# Designing a helical minibinder against lymphocyte antigen 96

A tyrosine on one strand of our target, lymphocyte antigen 96 from Hyloidea frogs, offered a binder both an aromatic face to lean on and a hydroxyl to hydrogen-bond with. We started from a minibinder of 87 residues. Every structure and binding effect here came from computation, and none should be taken as an experimental result.

Target: MFNVLLLFLGFAGAETNKKHLLCSSSKFEAFYEMCDNSPLPEITVEPCALSKTNPINFTMTVIPRKNIDRLQARVQIWKDNLSVSDRKYVLCTGVDDEYDFCGALKGETLKLYRSGRAFTHQYLFEGLYTMKAHLLVGEKEELLSCFTLTLNLKAPLI

Starting binder: MKKKKEVEEFLDKVYEDFEDLLEEFGSDGDGDDFFDAMDELFDKIEEKVKENFSEEEAKKLLEMIGILLFELMFIYIFFLAKKKAEQ

The predicted pose of the binder on its target:
């Protein structure tokens, strides 16, 4: 029984998904985790800086668990545990939509590369920001994945 | 209208304006034009907020708007900055 209990405790810990460091700097630290049973995607961010002048290069490798035909994202944001946004975005209207993840098949290795500048301003104050995204596929809005991004902003970014 | 309701309606309009920018520019896969348009719209909104609200209220409103910009940055970077290769 002792070995079974240790295995059960290990599975419970793995099933709760841990925060994983995305990147850290003197001004902020960012973590991500899955809030469903999806495997953790491989994510890189370079550089670890939010800048109006220097773009961030982001890569993600993921294997979708469902076909991506219609894709929506419900995004919820909290600041210091206060709900401040809850919005839904349509990311794919069908398999032929303009973004590279639209039409991806279940089991396909999807390698996403993004590059862009951060929009920052003086009113993005220090504190704990939590963003949760539910990705929903199809007309029935079935859950593809759920992830949470946590940003601890230690100082104003500008 | 009540003051609280007026603030909520103002924030809803701000959200719509930034969402419209995201729809207009997010499909290009290049963030420079989107960034410039968002920066310009934010400057107009900041001016309007400072004209019509007390310093304390203006700071709270601009913080909420700043969180919207954080959300739109997330959506743009993770989902919309790259479109399918041209055919």
């Amino acid at each position: 029984m002792f070995n079974v209990l240790l295995l059960f405790l290990g599975f419970a810990g793995a099933e709760t998904n841990k925060k994983h460091l995305l990147c850290s700097s003197s001004k902020f630290e960012a973590f991500y985790e899955m809030c469903d049973n999806s495997p953790l995607p491989e994510i890189t961010v370079e550089p670890c800086a939010l800048s109006k002048t220097n773009p961030i290069n982001f890569t993600m490798t993921v294997i979708p668990r469902k076909n991506i035909d219609r894709l929506q994202a419900r995004v919820q944001i909290w600041k210091d545990n206060l709900s401040v946004s809850d919005r839904k975005y349509v990311l794919c209207t069908g398999v032929d939509d303009e973004y590279d993840f639209c039409g991806a098949l279940k089991g396909e290795t999807l390698k996403l590369y993004r590059s862009g500048r951060a929009f920052t301003h003086q009113y993005l104050f220090e504190g704990l920001y939590t963003m949760k995204a539910h990705l929903l596929v199809g007309e029935k809005e079935e859950l593809l994945s759920c992830f949470t991004l946590t940003l601890n902003l230690k100082a104003p970014l500008i | 209208m009540k003051k609280k309701k007026e603030v909520e309606e103002f924030l809803d309009k701000v959200y719509e304006d930034f969402e419209d920018l995201l729809e207009e520019f997010g499909s290009d896969g290049d963030g420079d034009d989107f960034f410039d348009a968002m920066d310009e719209l934010f400057d107009k909104i900041e001016e309007k907020v400072k004209e019509n609200f007390s310093e304390e209220e203006a700071k709270k409103l601009l913080e909420m708007i700043g969180i919207l910009l954080f959300e739109l940055m997330f959506i743009y970077i993770f989902f919309l900055a790259k479109k399918k290769a041209e055919q």

That tyrosine was Tyr89, and the binder's third helix lay against it, among hydrophobic target residues. The first helix reached the target's Arg87 and Tyr99, while the second met Lys52 and the loop from Arg117 to Tyr123. In each round, a script made substitutions in the parent, the best design so far.

## Round 1: Y15G

For Y15G, the model expected binding to hold, and the parent stayed. Tyr15, in the first helix, had rested against the target's Arg87, which glycine only grazed. The ring apparently contributed little.

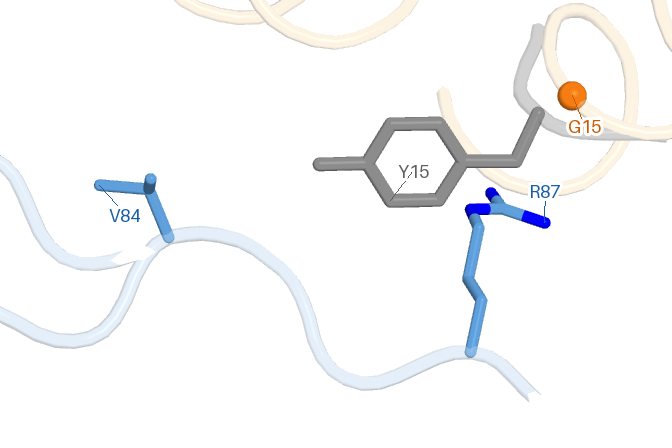
Y15G near the target's Val84 and Arg87, with the old side chain gray, the new residue orange and target residues blue. Only one of the repeated predictions is pictured each time, with dashes for its possible hydrogen bonds; the text counts only contacts that most of the models share.

## Round 2: L80Y+A81V

When we put L80Y+A81V into the binder, predicted affinity stayed about level, and neither was kept. At the end of the third helix, tyrosine made less contact with the target's Tyr99 than leucine had, and the neighboring valine only brushed Tyr99 and Arg114. The added bulk seemed to find no pocket.

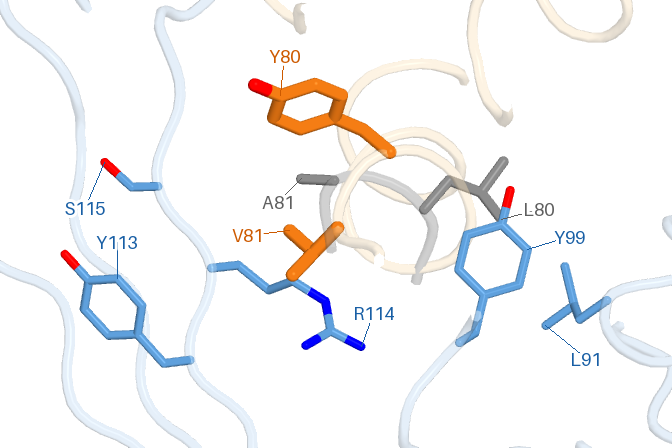
L80Y+A81V beside the target's Leu91, Tyr99 and Arg114.

## Round 3: K50W+L72S

With K50W+L72S, the binder was expected to bind about as tightly, so the parent remained. In the second helix, tryptophan preserved the lysine's hydrogen bond to the target's Tyr123. In the third, serine gave up the leucine's contact with the target's Tyr89. Either both changes mattered little, or they offset each other.

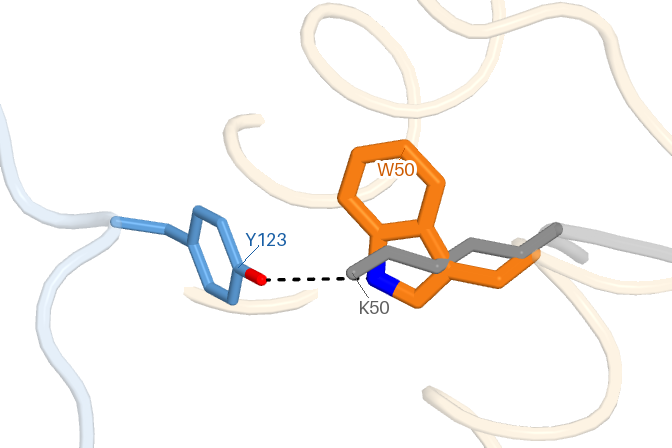
K50W beside the target's Tyr123.

## Round 4: E63F

The E63F variant showed better predicted binding and became the parent. Glu63, in the third helix, had formed a salt bridge with the target's Lys79 and touched Phe125. Phenylalanine surrendered the bridge but nestled among Lys79, Val84, Phe125 and Tyr129. Covering these rings and aliphatic groups was probably worth more than the charge pair.

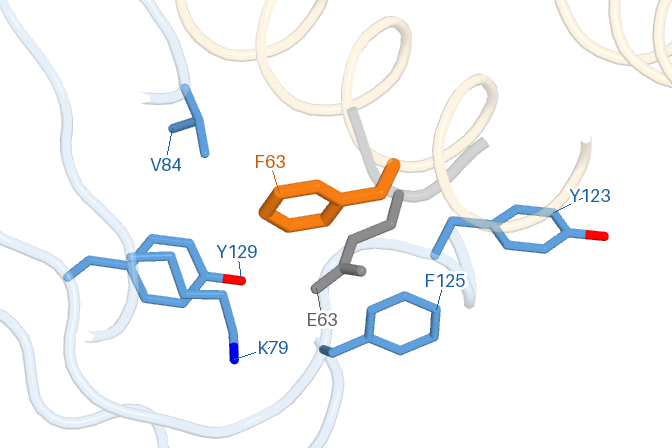
E63F among the target's Lys79, Val84, Phe125 and Tyr129.

## Round 5: D39E

Our model estimated that D39E diminished binding, and it was dropped. The longer acid in the second helix kept the salt bridge to the target's Lys52 and also touched Phe119. Elsewhere, some contacts came and others went, leaving no clear explanation for the decline.

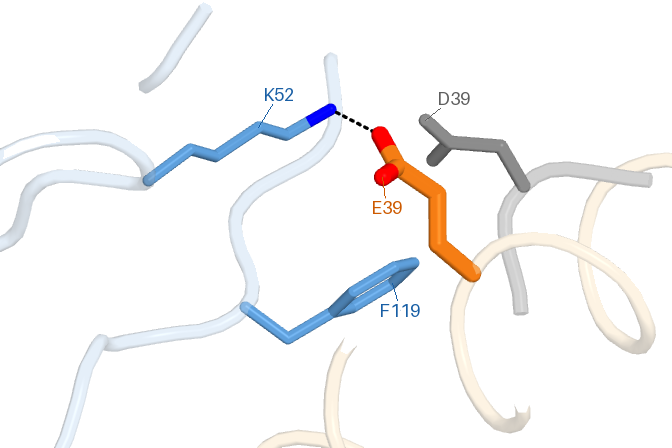
D39E with the target's Lys52 and Phe119.

## Round 6: Y15E+S27E+L69V+F78L

Under Y15E+S27E+L69V+F78L, computed affinity moved upward, and all four were carried forward. Glu15 formed a salt bridge with the target's Arg87, a natural partner for an acid, while Glu27 only skimmed the target's Glu98 and Tyr99. Val69 retained the contact with the target's Phe119. Leu78 touched fewer residues than phenylalanine had, but stayed against the target's Phe58 and made a backbone hydrogen bond to Arg114. The new bridge plausibly helped, though no substitution was tested alone.

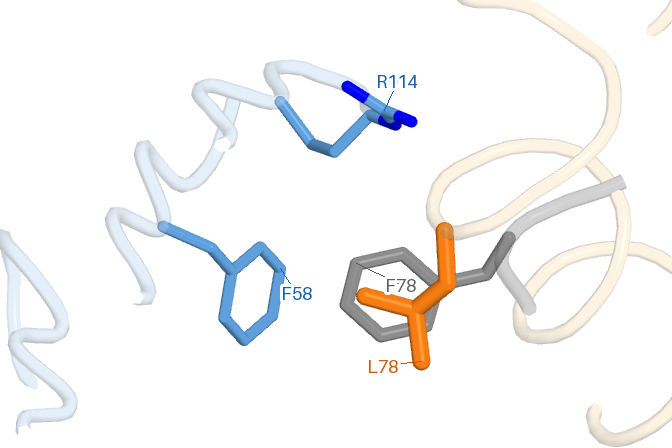
F78L near the target's Phe58 and Arg114, with the old binder overlaid on the new pose.

## Round 7: E46N+E71D

For E46N+E71D, the model expected binding to fall sharply, and the parent stood. Asn46, in the second helix, lost the glutamate's hold on the target's His121 and Tyr123. Asp71, in the third, still hydrogen-bonded to the target's Ser85 and Tyr89 but no longer reached Val75 or Arg87. Both side chains were shorter, suggesting that reach mattered at one or both positions.

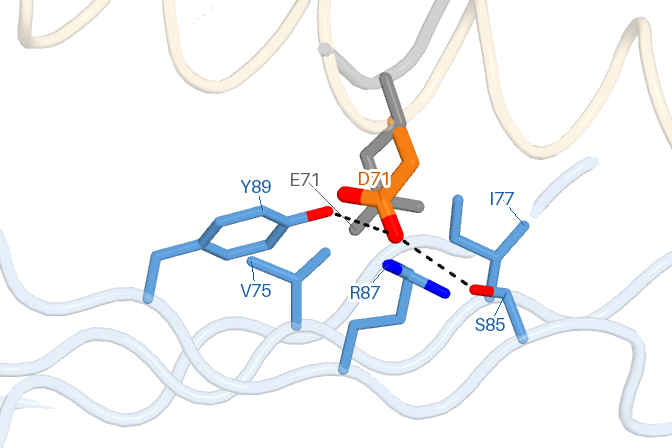
E71D among the target's Val75, Ser85, Arg87 and Tyr89.

## Round 8: L68I+V69M+L78F+K82L

When we introduced L68I+V69M+L78F+K82L, predicted affinity fell, and the set was discarded. Ile68 drew away from the target's Arg87, while Met69 stayed on Phe119. The binder shifted: Phe78 moved from the target's Phe58 to Met60 and Leu112, and Leu82 left Asp100 for a patch including Phe101 and Leu110. These hydrophobic contacts may not have repaid the loss of the bridge between binder Glu19 and target Arg87.

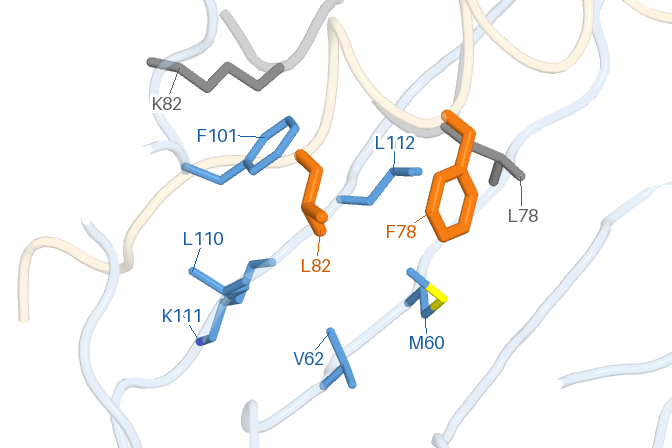
K82L and L78F near the target's Met60, Phe101 and Leu112, with the old binder overlaid on the new pose.

## Round 9: D39E+I77E+F79I+K82R

With D39E+I77E+F79I+K82R, the binder was expected to bind less tightly, so nothing was kept. Glu39 again paired with the target's Lys52, and Arg82 traded the target's Asp100 for Tyr99. Glu77 lost the isoleucine's contact with the target's Phe58, and Ile79 lost the ring's contacts with Leu91 and Phe101. Poorer hydrophobic packing was a likely contributor, although D39E had already lowered the prediction by itself.

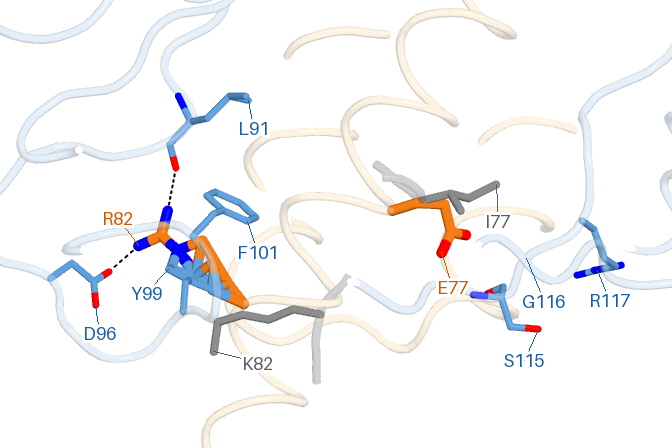
K82R and I77E near the target's Tyr99, Phe101 and Gly116.

## Round 10: F25R

The F25R variant showed poorer predicted binding and was set aside. Phe25, in the first helix, had no stable contact with the target, whereas arginine hydrogen-bonded to its Tyr99. However, the backbone bond from binder Gly26 to that same tyrosine disappeared, so the arginine may merely have disturbed an existing arrangement.

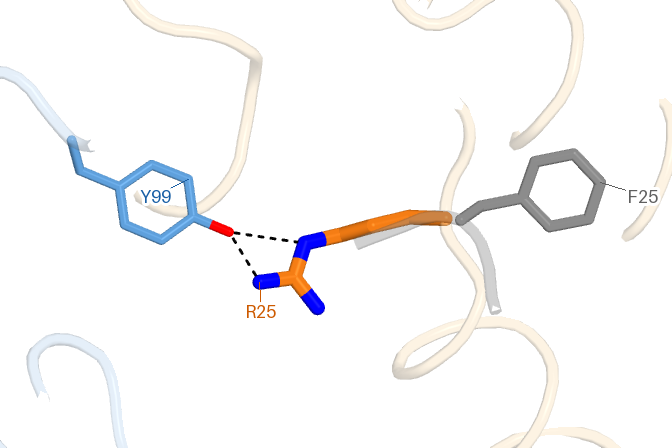
F25R beside the target's Tyr99.

## Round 11: K82L+K83A

Our model estimated that K82L+K83A greatly diminished binding, and the parent was retained. These lysines, just beyond the third helix, had lain against the target's Asp100 and Glu98. Their replacements made only glancing contacts, and the binder shifted, as it had in the other variant containing K82L. Positive charge probably helped hold this end beside the acidic loop.

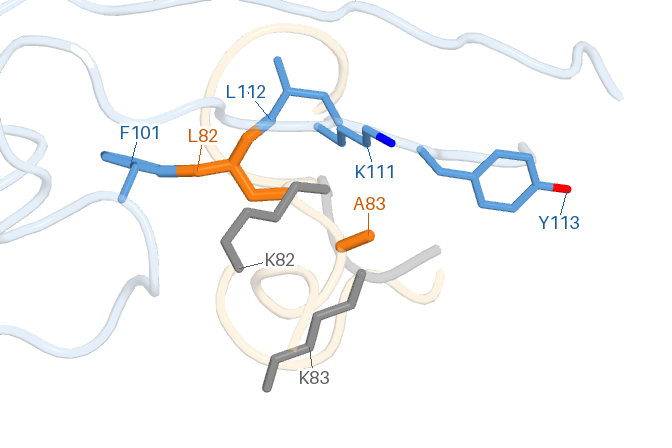
K82L+K83A near the target's Phe101, Lys111 and Leu112, with the old binder overlaid on the new pose.

## Round 12: G26R+A85N

Under G26R+A85N, computed affinity moved upward, giving us a new parent. Arg26 kept the glycine's backbone bond to the target's Tyr99, added side-chain bonding and packing there, and reached the backbone of Val90. Asn85, in the binder's tail, lost the alanine's contacts with the target's Tyr113 and Arg114. The contacts pointed to the arginine as the source of the gain, but it was never tested separately.

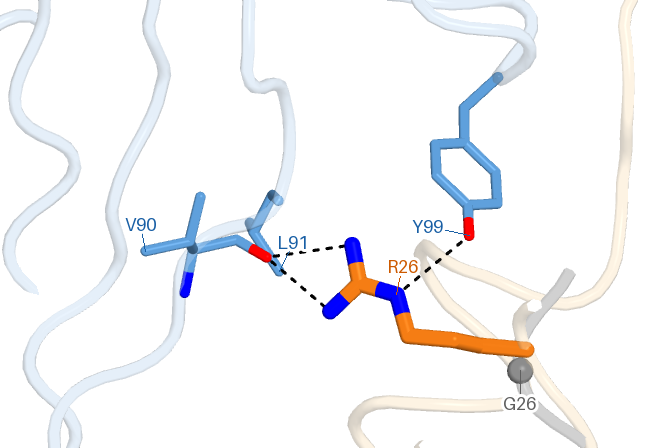
G26R with the target's Val90, Leu91 and Tyr99.

## Round 13: D32E+F79Y

For D32E+F79Y, the model expected binding to fall steeply, and both were rejected. Glu32, in the second helix, preserved the salt bridge to the target's Arg117. Tyr79 left the target's Phe101 and hydrogen-bonded to the backbone of Val90, while binder Arg26 lost its own bond there. The new hydroxyl may have competed with the arginine.

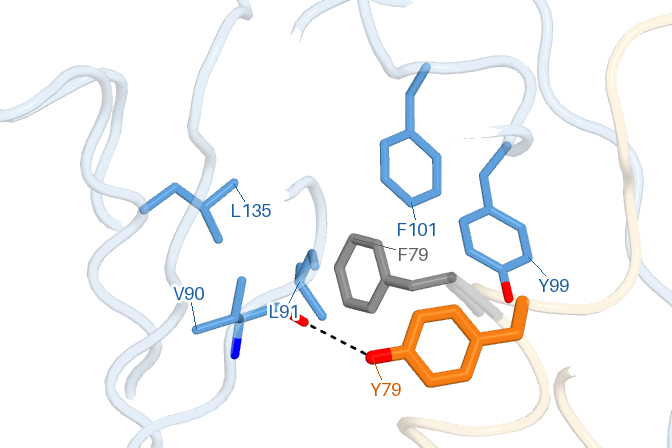
F79Y among the target's Val90, Leu91, Tyr99 and Phe101.

## Round 14: F42L+E46L+E71Q+L78E

When we put in F42L+E46L+E71Q+L78E, predicted affinity fell far below that of the parent, which stayed. The model could not place this variant reliably, so its contacts were unknown. In the parent, Phe42 and Glu46 had held the target's loop around His121, Glu71 had bonded to its Ser85 and Tyr89, and Leu78 had met its Phe58. Altering several anchors together was perhaps too much.

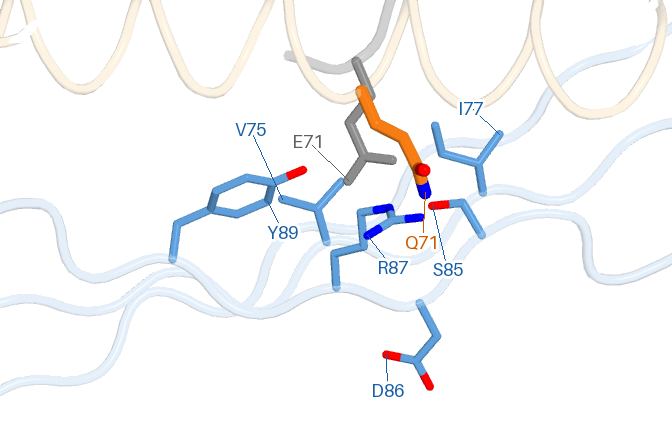
E71Q near the target's Ser85, Arg87 and Tyr89, with the variant overlaid on the earlier design's pose.

## Round 15: D36E+V69F+M73D+L78K

With D36E+V69F+M73D+L78K, the binder was expected to bind much less tightly, and the set was dropped. Glu36 and Phe69 kept their target partners, Arg117 and Phe119. Asp73, replacing a lightly engaged methionine, bridged to the target's Arg114, while Lys78 abandoned Phe58 to pair with Glu98. New salt bridges did not rescue the design, possibly because charges suited this largely hydrophobic face of the third helix poorly.

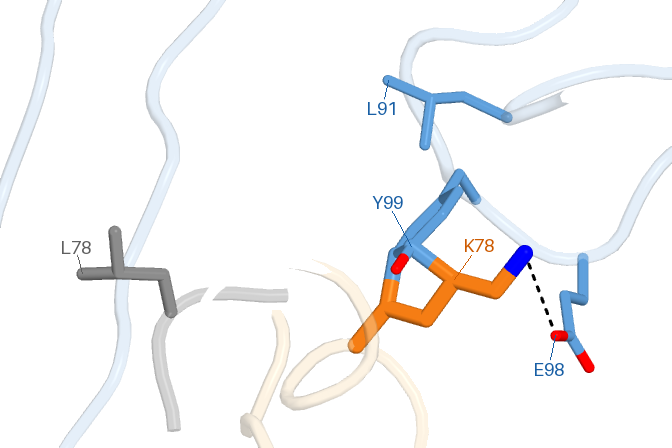
L78K near the target's Leu91, Glu98 and Tyr99, with the old binder overlaid on the new pose.

## Round 16: L62F+I67L+I77V+L78F

The L62F+I67L+I77V+L78F variant showed far poorer predicted binding and was not kept. Along the third helix, Phe62, Val77 and Phe78 still met the target's Tyr123, Gly116 and Phe58, respectively. Leu67 exchanged the target's Tyr129 for its Ile77. Binder Glu46 and Lys50 lost their bonds to the target's His121 and Tyr123, but such modest rearrangements did not readily explain so large a drop.

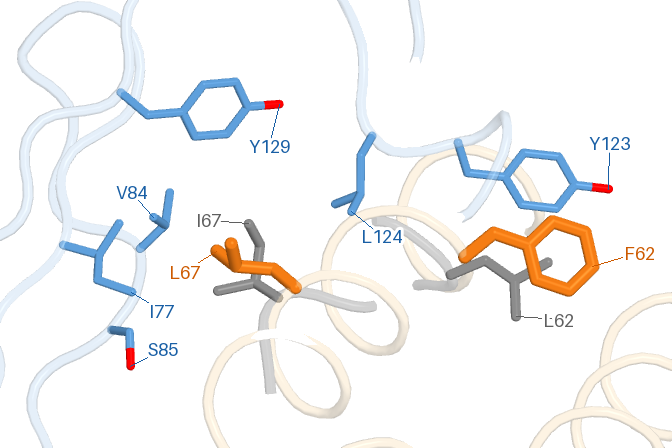
I67L and L62F among the target's Ile77, Val84, Tyr123 and Tyr129.

## What this target wants

The best design came from round 12 and carried Y15E+G26R+S27E+E63F+L69V+F78L+A85N. It was predicted to bind far better than the starting binder, with a confidently modelled interface.

Final binder: MKKKKEVEEFLDKVEEDFEDLLEEFREDGDGDDFFDAMDELFDKIEEKVKENFSEEEAKKLLFMIGILVFELMFIYILFLAKKKNEQ

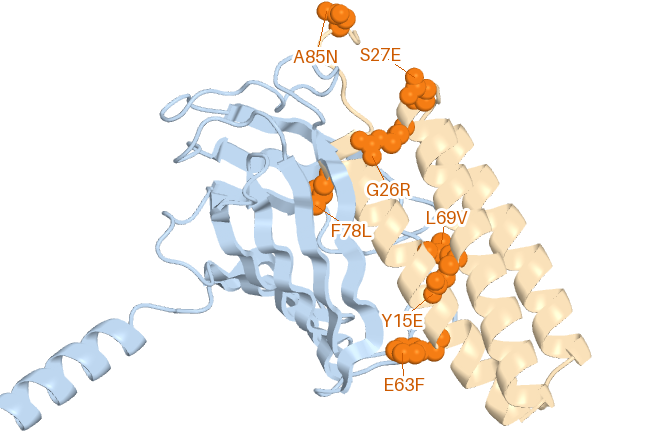
The final complex, with the target pale blue, the binder pale orange and side chains that differ from the start as orange spheres.

The predictions favored a mostly hydrophobic third helix. The clearest evidence supported an aromatic ring at binder position 63, against the target's Val84, Phe125 and Tyr129. Combined substitutions also suggested leucine at 78 for the target's Phe58, phenylalanine at 79 for Leu91 and Phe101, and full-length glutamates at 71 for Ser85 and Tyr89 and at 46 for His121.

Around that core, the favored design placed acids at 15 and 19 opposite the target's Arg87, and aspartates at 32 and 36 opposite Arg117 and at 39 opposite Lys52. It had arginine at 26 for the target's Tyr99 and Val90, and lysines at 82 and 83 for the acidic loop.

The predictions argued directly against glutamate at 39 and arginine at 25. Less certainly, since those changes came in groups, they disfavored charges at 73, 77 or 78, a hydroxyl at 79, shorter side chains at 46 and 71, and removal of the lysines at 82 and 83.